# A nanobody against the arginine-rich face of SdhE

A tryptophan stands among arginines on one helix of the FAD assembly factor SdhE. This helix, its adjoining loops and part of another helix form the site addressed here by a 121-residue nanobody.

Target sequence: MTAVNTSTFSHQSDPHRRARLRWRARRGLLENDIIVERFFNRYETELSDDDVGALTQLFELPDNDLMDLLLARKEPEGALDVPSVRHVLSLLRAV

Starting nanobody: EVQLVESGGGTVQPGGSLRLSCEVSGTNFRIIEMGWDRQAPGKQRELVATIKSDGRINYADSVKGRFAISRDKDKNTVYLEMNNLKPEDTAVYYCDVLTRDLILGGYPESWGQGTQVTVSS

Co-folded model of the target and the binder:
């Protein structure tokens, strides 16, 4: 087995990985899509691999649950209540 | 470690149909999304269609109504049925997979080597 360099798999080194994250974030609900588009317009090239993991976790949520978090109607709970998720959520809420 | 094998490409006339297949093996991680990208000569690689583990499907606007993505969970296989093909659909089509690594964390992503689709008269 050849050692895998984590920089070889980093999000920022591959424009296609960046496009796929943005694709995964599209929900078809206007409010979510506006927030997500503003977020990626601002931060797309600055996301760390930890940020990307946290965003991917958030984007797995059903549309209404994600909307509640983006609009601060709920706070992260359980597996979502970790520093990386709280960090990216704070950025999403500020755009 | 993860292997993706695309098949089903070829040359067809405009208006024709093709069905692409991609079998994913070599991973113990949960597959959360599968899909297809394509790259035409001299163009940027673009997303075509995705299917999530919960059944949500997304298509690029350029293929809606003509392409259909589906998944066979028993075989970890994703399909792309392409109908009413047009010359602008000519490209190498890549299968992709997104997984969840609960042990080390993260969402490892992988692509196949691609299969050629050519639409010409």
């Amino acid at each position: 087995m050849t050692a895998v360099n984590t920089s070889t798999f980093s999000h920022q080194s591959d424009p296609h990985r960046r496009a796929r994250l943005r694709w995964r974030a599209r929900r078809g609900l206007l409010e979510n899509d506006i927030i997500v588009e503003r977020f990626f317009n601002r931060y797309e090239t600055e996301l760390s691999d930890d940020d990307v993991g946290a965003l991917t976790q958030l984007f797995e949520l059903p549309d209404n649950d994600l909307m509640d978090l983006l609009l601060a109607r709920k706070e992260p709970e359980g597996a979502l209540d970790v520093p990386s998720v709280r960090h990216v959520l704070s950025l999403l809420r500020a755009v | 470690e993860v292997q993706l094998v695309e098949s089903g490409g070829g040359t067809v006339q405009p208006g024709g149909s093709l069905r692409l297949s991609c079998e994913v093996s070599g991973t113990n991680f949960r597959i959360i999304e599968m899909g297809w990208d394509r790259q035409a000569p001299g163009k940027q690689r673009e997303l075509v269609a995705t299917i999530k583990s919960d059944g949500r499907i997304n298509y690029a606007d350029s293929v809606k109504g003509r392409f259909a993505i589906s998944r066979d969970k028993d075989k970890n296989t994703v399909y792309l049925e392409m109908n009413n093909l047009k010359p602008e659909d000519t490209a190498v089509y890549y299968c992709d997979v997104l997984t969840r690594d609960l042990i080390l964390g993260g969402y490892p992503e992988s692509w196949g080597q691609g299969t050629q689709v050519t639409v010409s008269s």

Residues are numbered sequentially along each chain, without an antibody numbering scheme. All structures are computed rather than measured, and each change in binding reflects how a structure prediction model scores the variant's interface.

In the starting model, the target's W23 lies against binder residues L47, T50, N58 and A60. Acidic binder side chains meet the target's R20 and R24, while the binder loops CDR1 and CDR3 reach its E60. Each variant makes one swap in the incumbent, the best design so far, and is compared with it.

## Around the target's E60 and W23

R30Q, in CDR1, leaves the score about where it was, so the starting design stays. The arginine forms a salt bridge with target E60, whereas glutamine finds no steady partner. Elsewhere, binder Y107 gains packing on target Q57, and binder E33 loses its salt bridge to target R24. The charge pair at position 30 appears dispensable.

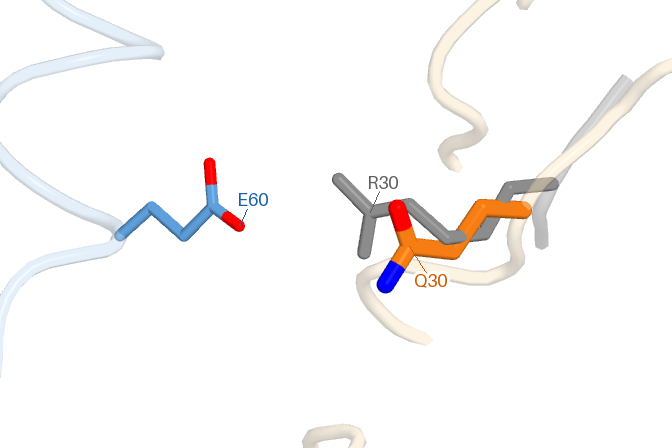
R30Q near target E60, with the old side chain in gray, the new one in orange and target residues in blue. These views use one predicted model apiece and draw its polar contacts as dashes; only those that persist from model to model count as bonds in the text.

N58R, in CDR2, is superior by the score and becomes the incumbent. Asparagine only packs on target W23. Arginine keeps that packing, hydrogen-bonds to the W23 backbone and extends to lie against target R26. Its reach plausibly outweighs the cost of bringing two positive charges together. Binder Y107 and E33 shift as they did with R30Q, so those changes are unlikely to explain the gain.

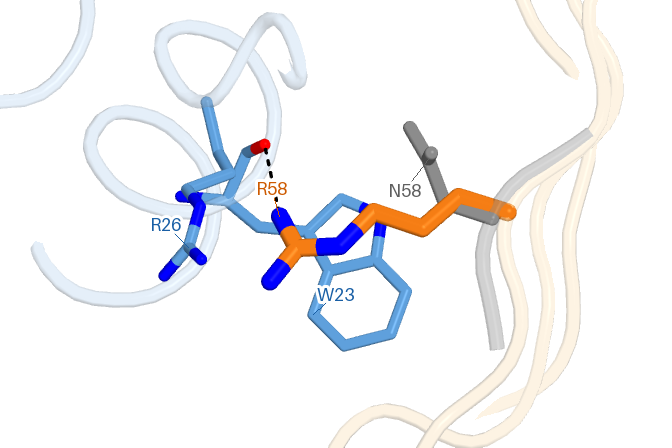
N58R beside target W23 and R26.

## CDR3 and the arginine helix

D96L, in CDR3, is computed to be unfavorable. The aspartate packs on target R20 and forms a salt bridge with it; with leucine, the model cannot place the nanobody confidently. A hydrocarbon side chain offers nothing to balance the arginine's charge, which is a likely cause.

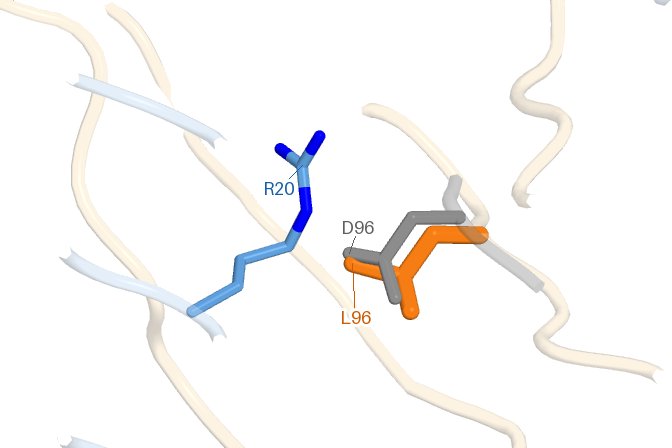
D96L beside target R20.

E109D, also in CDR3, makes no appreciable difference to the score and is not kept. Glutamate forms salt bridges with target R17, R20 and R24, and its backbone hydrogen-bonds to that of target S7. The shorter aspartate retains only the R17 and R24 bridges. With several arginines in reach, an acid here seems to have a choice of partners.

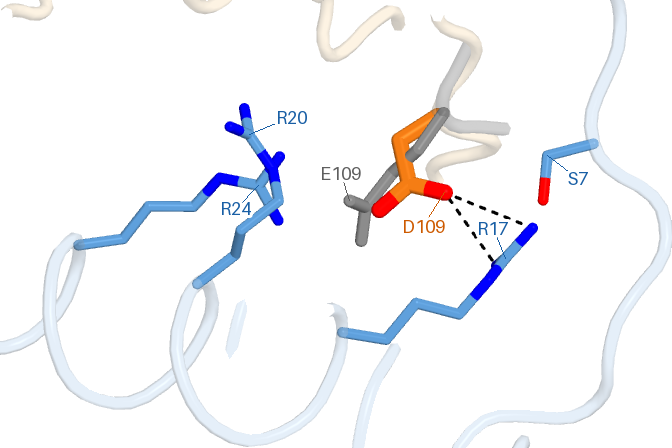
E109D among target S7, R17, R20 and R24.

With L98H, in CDR3, the modelled interface deteriorates. Leucine packs on target R24. Histidine does too, and adds a hydrogen bond to it and packing on target T56. Binder K52 also gains a bond to the R24 backbone, while binder Y107 loses its packing on target E60. More contacts need not mean a better fit: the polar ring may suit this spot less well than leucine.

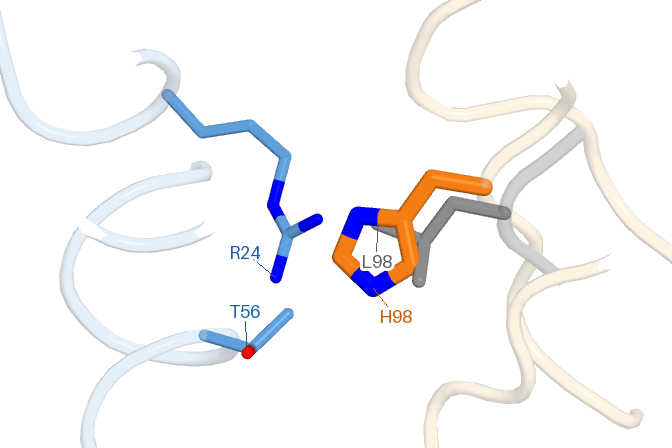
L98H beside target R24 and T56.

## CDR1 and the second helix

N28G, in CDR1, is computed to be neutral, and the incumbent stands. Neither asparagine nor glycine makes a lasting contact with SdhE.

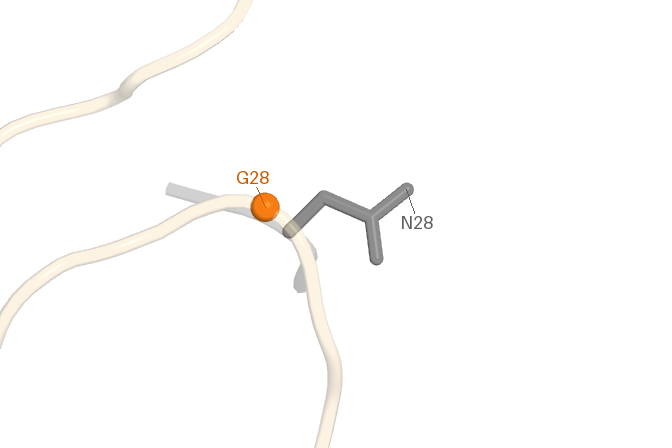
N28G, with no target residue near enough to be drawn.

E33H, in the same loop, scores about level with the incumbent and is set aside. In this background the glutamate packs on target R24 without a salt bridge, and histidine does the same. Binder Y107 again loses its packing on target E60, so that loss alone probably does not account for the L98H result.

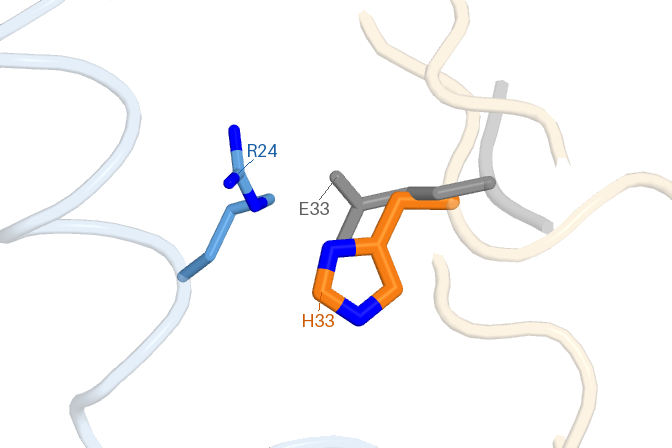
E33H beside target R24.

Y107V, in CDR3, is expected to be a weaker binder. Tyrosine lies across T56, Q57 and E60 on the target's second helix and hydrogen-bonds to E60. Valine reaches only T56. A new salt bridge from binder R100 to target E60 apparently cannot replace the broad ring and its hydroxyl.

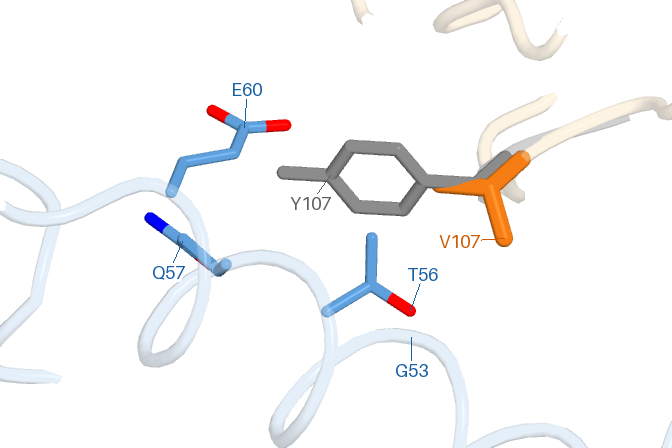
Y107V against target G53, T56, Q57 and E60.

## Near the target's R24 and R27

L98V is inferior by the score. Where leucine rests on target R24, the valine variant yields no reliable pose. Valine is also nonpolar, but it is shorter and branches nearer the backbone, which suggests that reach and shape matter here.

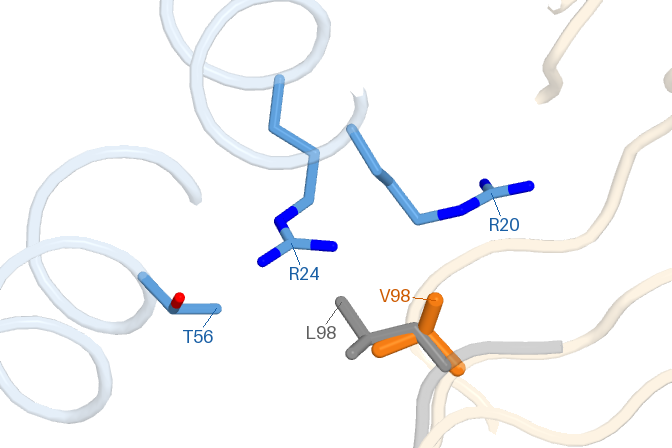
L98V near target R20, R24 and T56.

R56D, in CDR2, leaves the modelled interface about as good as before and is not adopted. The arginine forms a salt bridge with target D63 but sits close to the like charge of target R27. Aspartate has no consistent contact, so an attraction and a repulsion may simply disappear together.

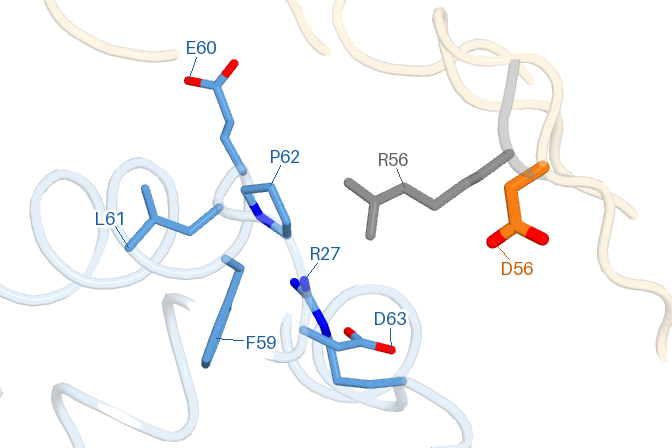
R56D near target R27 and the stretch from F59 to D63.

L98E is computed to be unfavorable. An acid might seem a natural partner for target R24, yet replacing the leucine that packs there leaves the binding pose uncertain. Together with histidine and valine, this points to a need for a nonpolar side chain of leucine's shape.

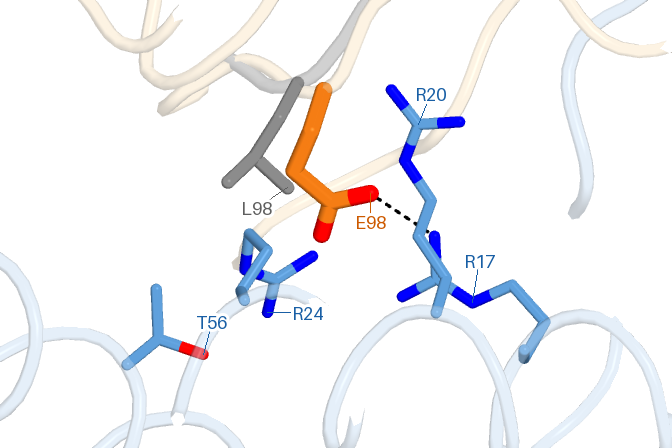
L98E near target R17, R20, R24 and T56.

## The CDR3 tyrosine and the CDR2 edge

The modelled interface deteriorates with Y107D. The tyrosine's contacts with target T56, Q57 and E60 give way to a complex the model cannot settle with confidence. Aspartate lacks the ring's surface and could also repel E60.

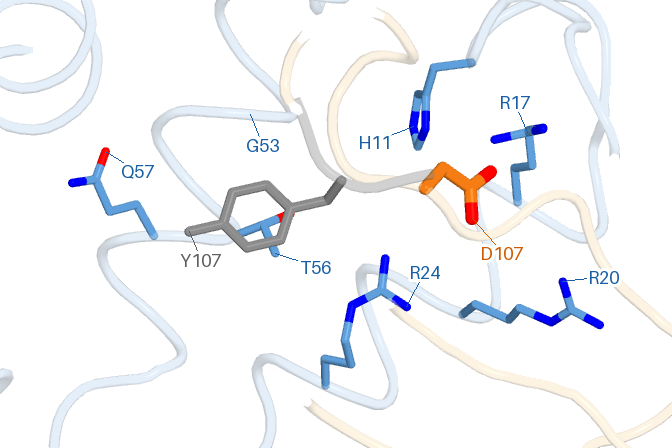
Y107D laid onto the incumbent's pose, with target residues including R20, R24, T56 and Q57.

K52Q, in CDR2, is expected to be a stronger binder and takes over as incumbent, carrying R58 with it. Both lysine and glutamine only graze target R24. Elsewhere, binder D96 gains a backbone hydrogen bond with target R20, and binder E109 loses its bridge to target R24. The direct contacts do not explain the gain, though removing a positive charge beside an arginine-rich surface may help.

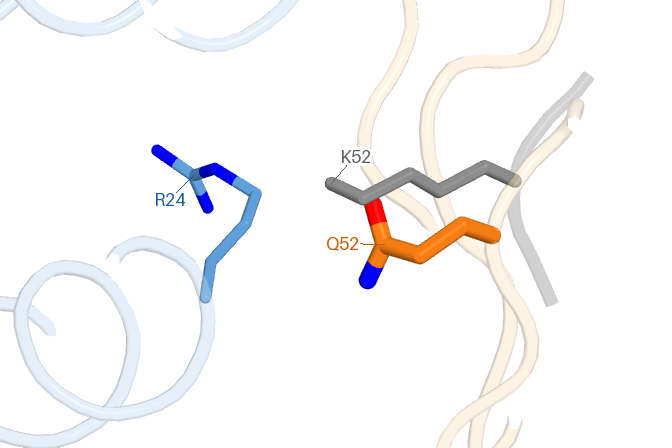
K52Q beside target R24.

Y107G is far inferior by the score. Tyrosine here covers target G53, T56, Q57 and E60 and hydrogen-bonds to E60, while glycine merely brushes target R17. Binder R56, A60 and R100 pick up contacts, but binder E33 loses its packing on target R24 and binder D96 its new backbone bond. All three replacements suggest that the tyrosine anchors CDR3 on the second helix.

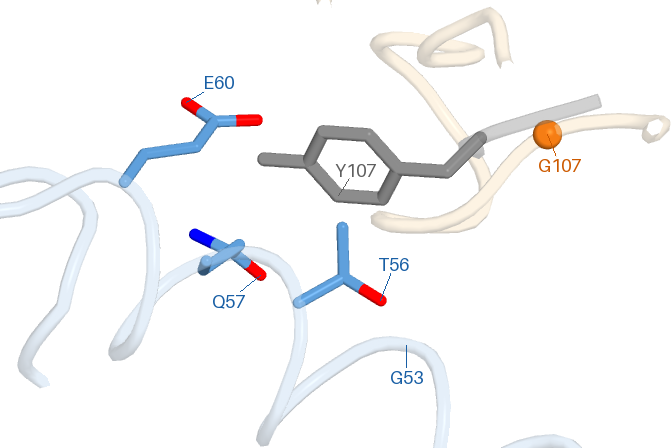
Y107G against target G53, T56, Q57 and E60.

With R56Y the modelled interface improves greatly, and this variant becomes the incumbent. The arginine by now makes only glancing contact with target R24 and R27. Tyrosine packs on R27 and hydrogen-bonds to its backbone. Its binder neighbors engage as well: Q52 bonds to target R27 and the R24 backbone, and D54 forms a salt bridge with R27. Since R56D removed the positive charge without benefit in an earlier background, the gain probably comes from the ring's packing and the network around it.

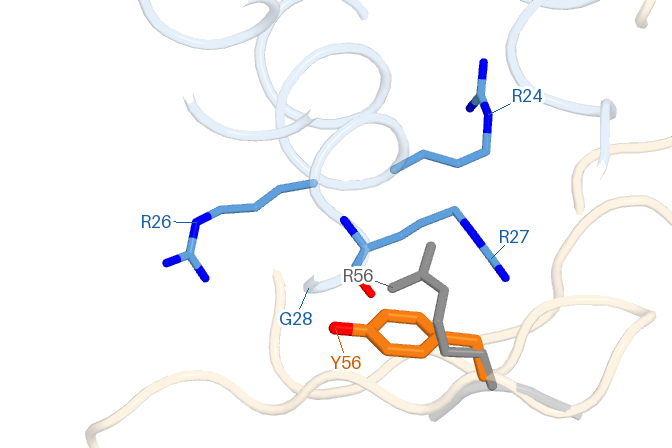
R56Y beside target R24, R26, R27 and G28.

## The center and the rim

E33W is expected to be a weaker binder. In this incumbent, glutamate forms a salt bridge with target R20 and packs on target R24. Tryptophan packs on both but cannot pair with their charge. Binder E109 gains packing on target R17, while binder Y56 and D96 lose their backbone hydrogen bonds with target R27 and R20, respectively. Histidine was tolerated earlier, so the larger ring may be disturbing the fit, in addition to costing the salt bridge.

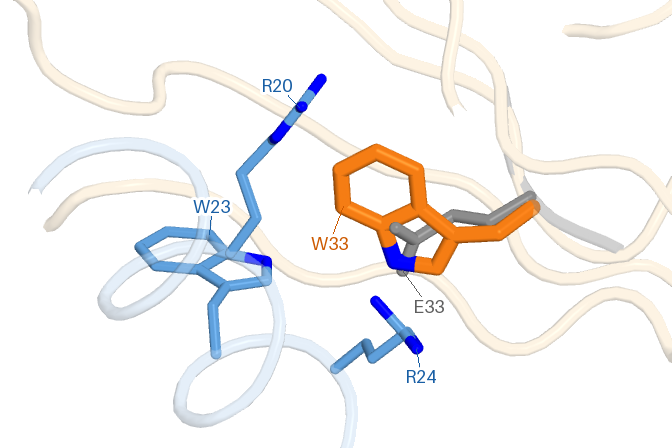
E33W among target R20, W23 and R24.

P108V, in CDR3, is computed to be neither favorable nor unfavorable and is not retained. Proline has no stable contact, whereas valine packs on target T6, and binder E33 regains its bridge to target R24. Touching the target's N-terminal loop seems to add little.

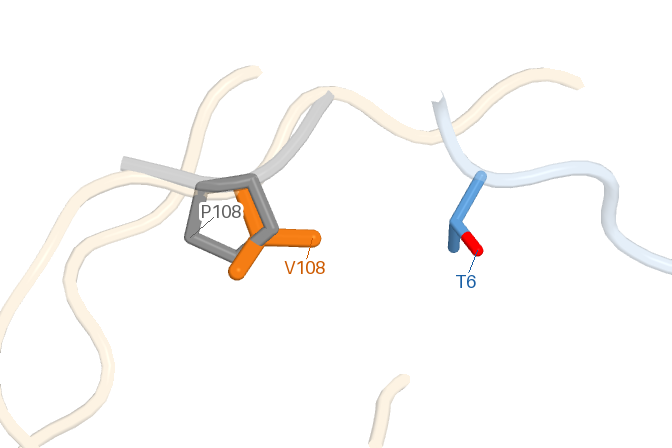
P108V beside target T6.

T99I, also in CDR3, leaves predicted binding essentially unchanged, and the incumbent stays. Neither side chain engages SdhE steadily, so the added nonpolar surface has no evident partner.

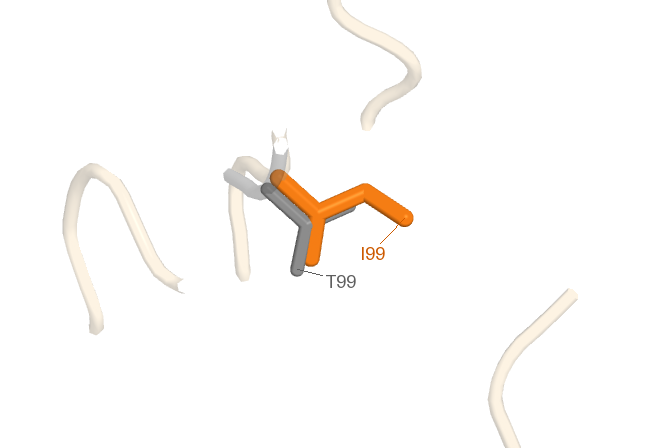
T99I, with no target residue within drawing range.

N28G, now made in the incumbent carrying Q52 and Y56, again scores about the same and is not kept. Position 28 remains out of contact. Binder W111 and G112 gain backbone hydrogen bonds with target N5, and binder Y107 loses its packing on target E60, with no clear net effect.

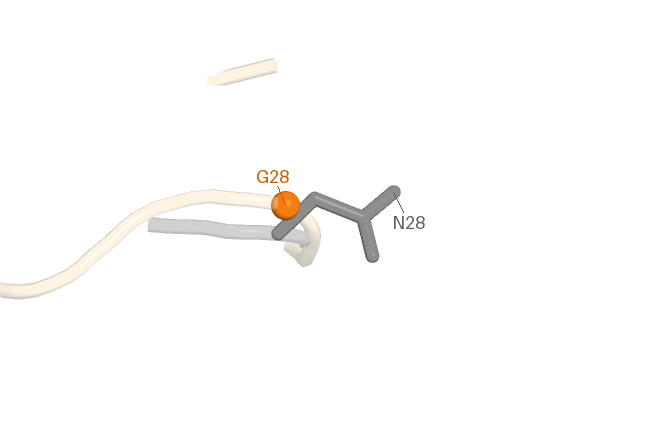
N28G in the later background, with no target residue close enough to appear.

## The interface as a whole

The best design combines N58R, K52Q and R56Y, all in CDR2. It is far superior to the starting nanobody by the score, and its interface is predicted with confidence.

Final nanobody: EVQLVESGGGTVQPGGSLRLSCEVSGTNFRIIEMGWDRQAPGKQRELVATIQSDGYIRYADSVKGRFAISRDKDKNTVYLEMNNLKPEDTAVYYCDVLTRDLILGGYPESWGQGTQVTVSS

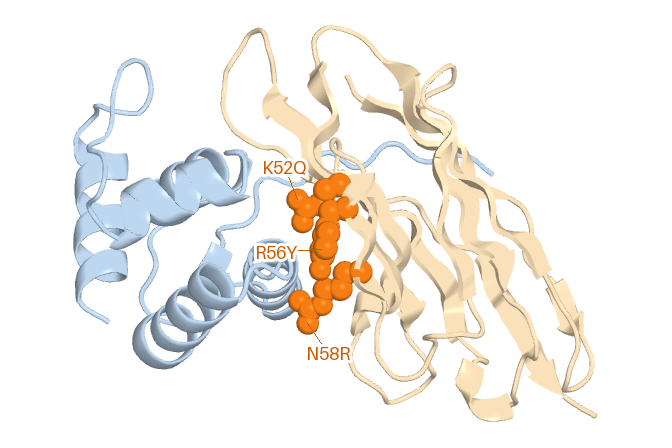
The whole final complex, with SdhE in pale blue, the nanobody in pale orange and the side chains changed by K52Q, R56Y and N58R as orange spheres.

The predictions favor a binder that meets SdhE's arginines with both charge and shape. In CDR3, they call for an acid at 96 against target R20, leucine at 98 against target R24, and tyrosine at 107 across the second helix. In CDR2, they favor a long arginine at 58 over target W23 and R26, neutral glutamine at 52, and tyrosine at 56 against target R27. Binder D37, R45, L47 and T50 also contact target H16 or W23, but their importance is untested.

There is latitude at binder positions 28, 30, 99 and 108, and either acid serves at 109. The changes to avoid, by these predictions, are a nonpolar residue at 96, a shorter or polar one at 98, a small one at 107 and a very bulky one at 33.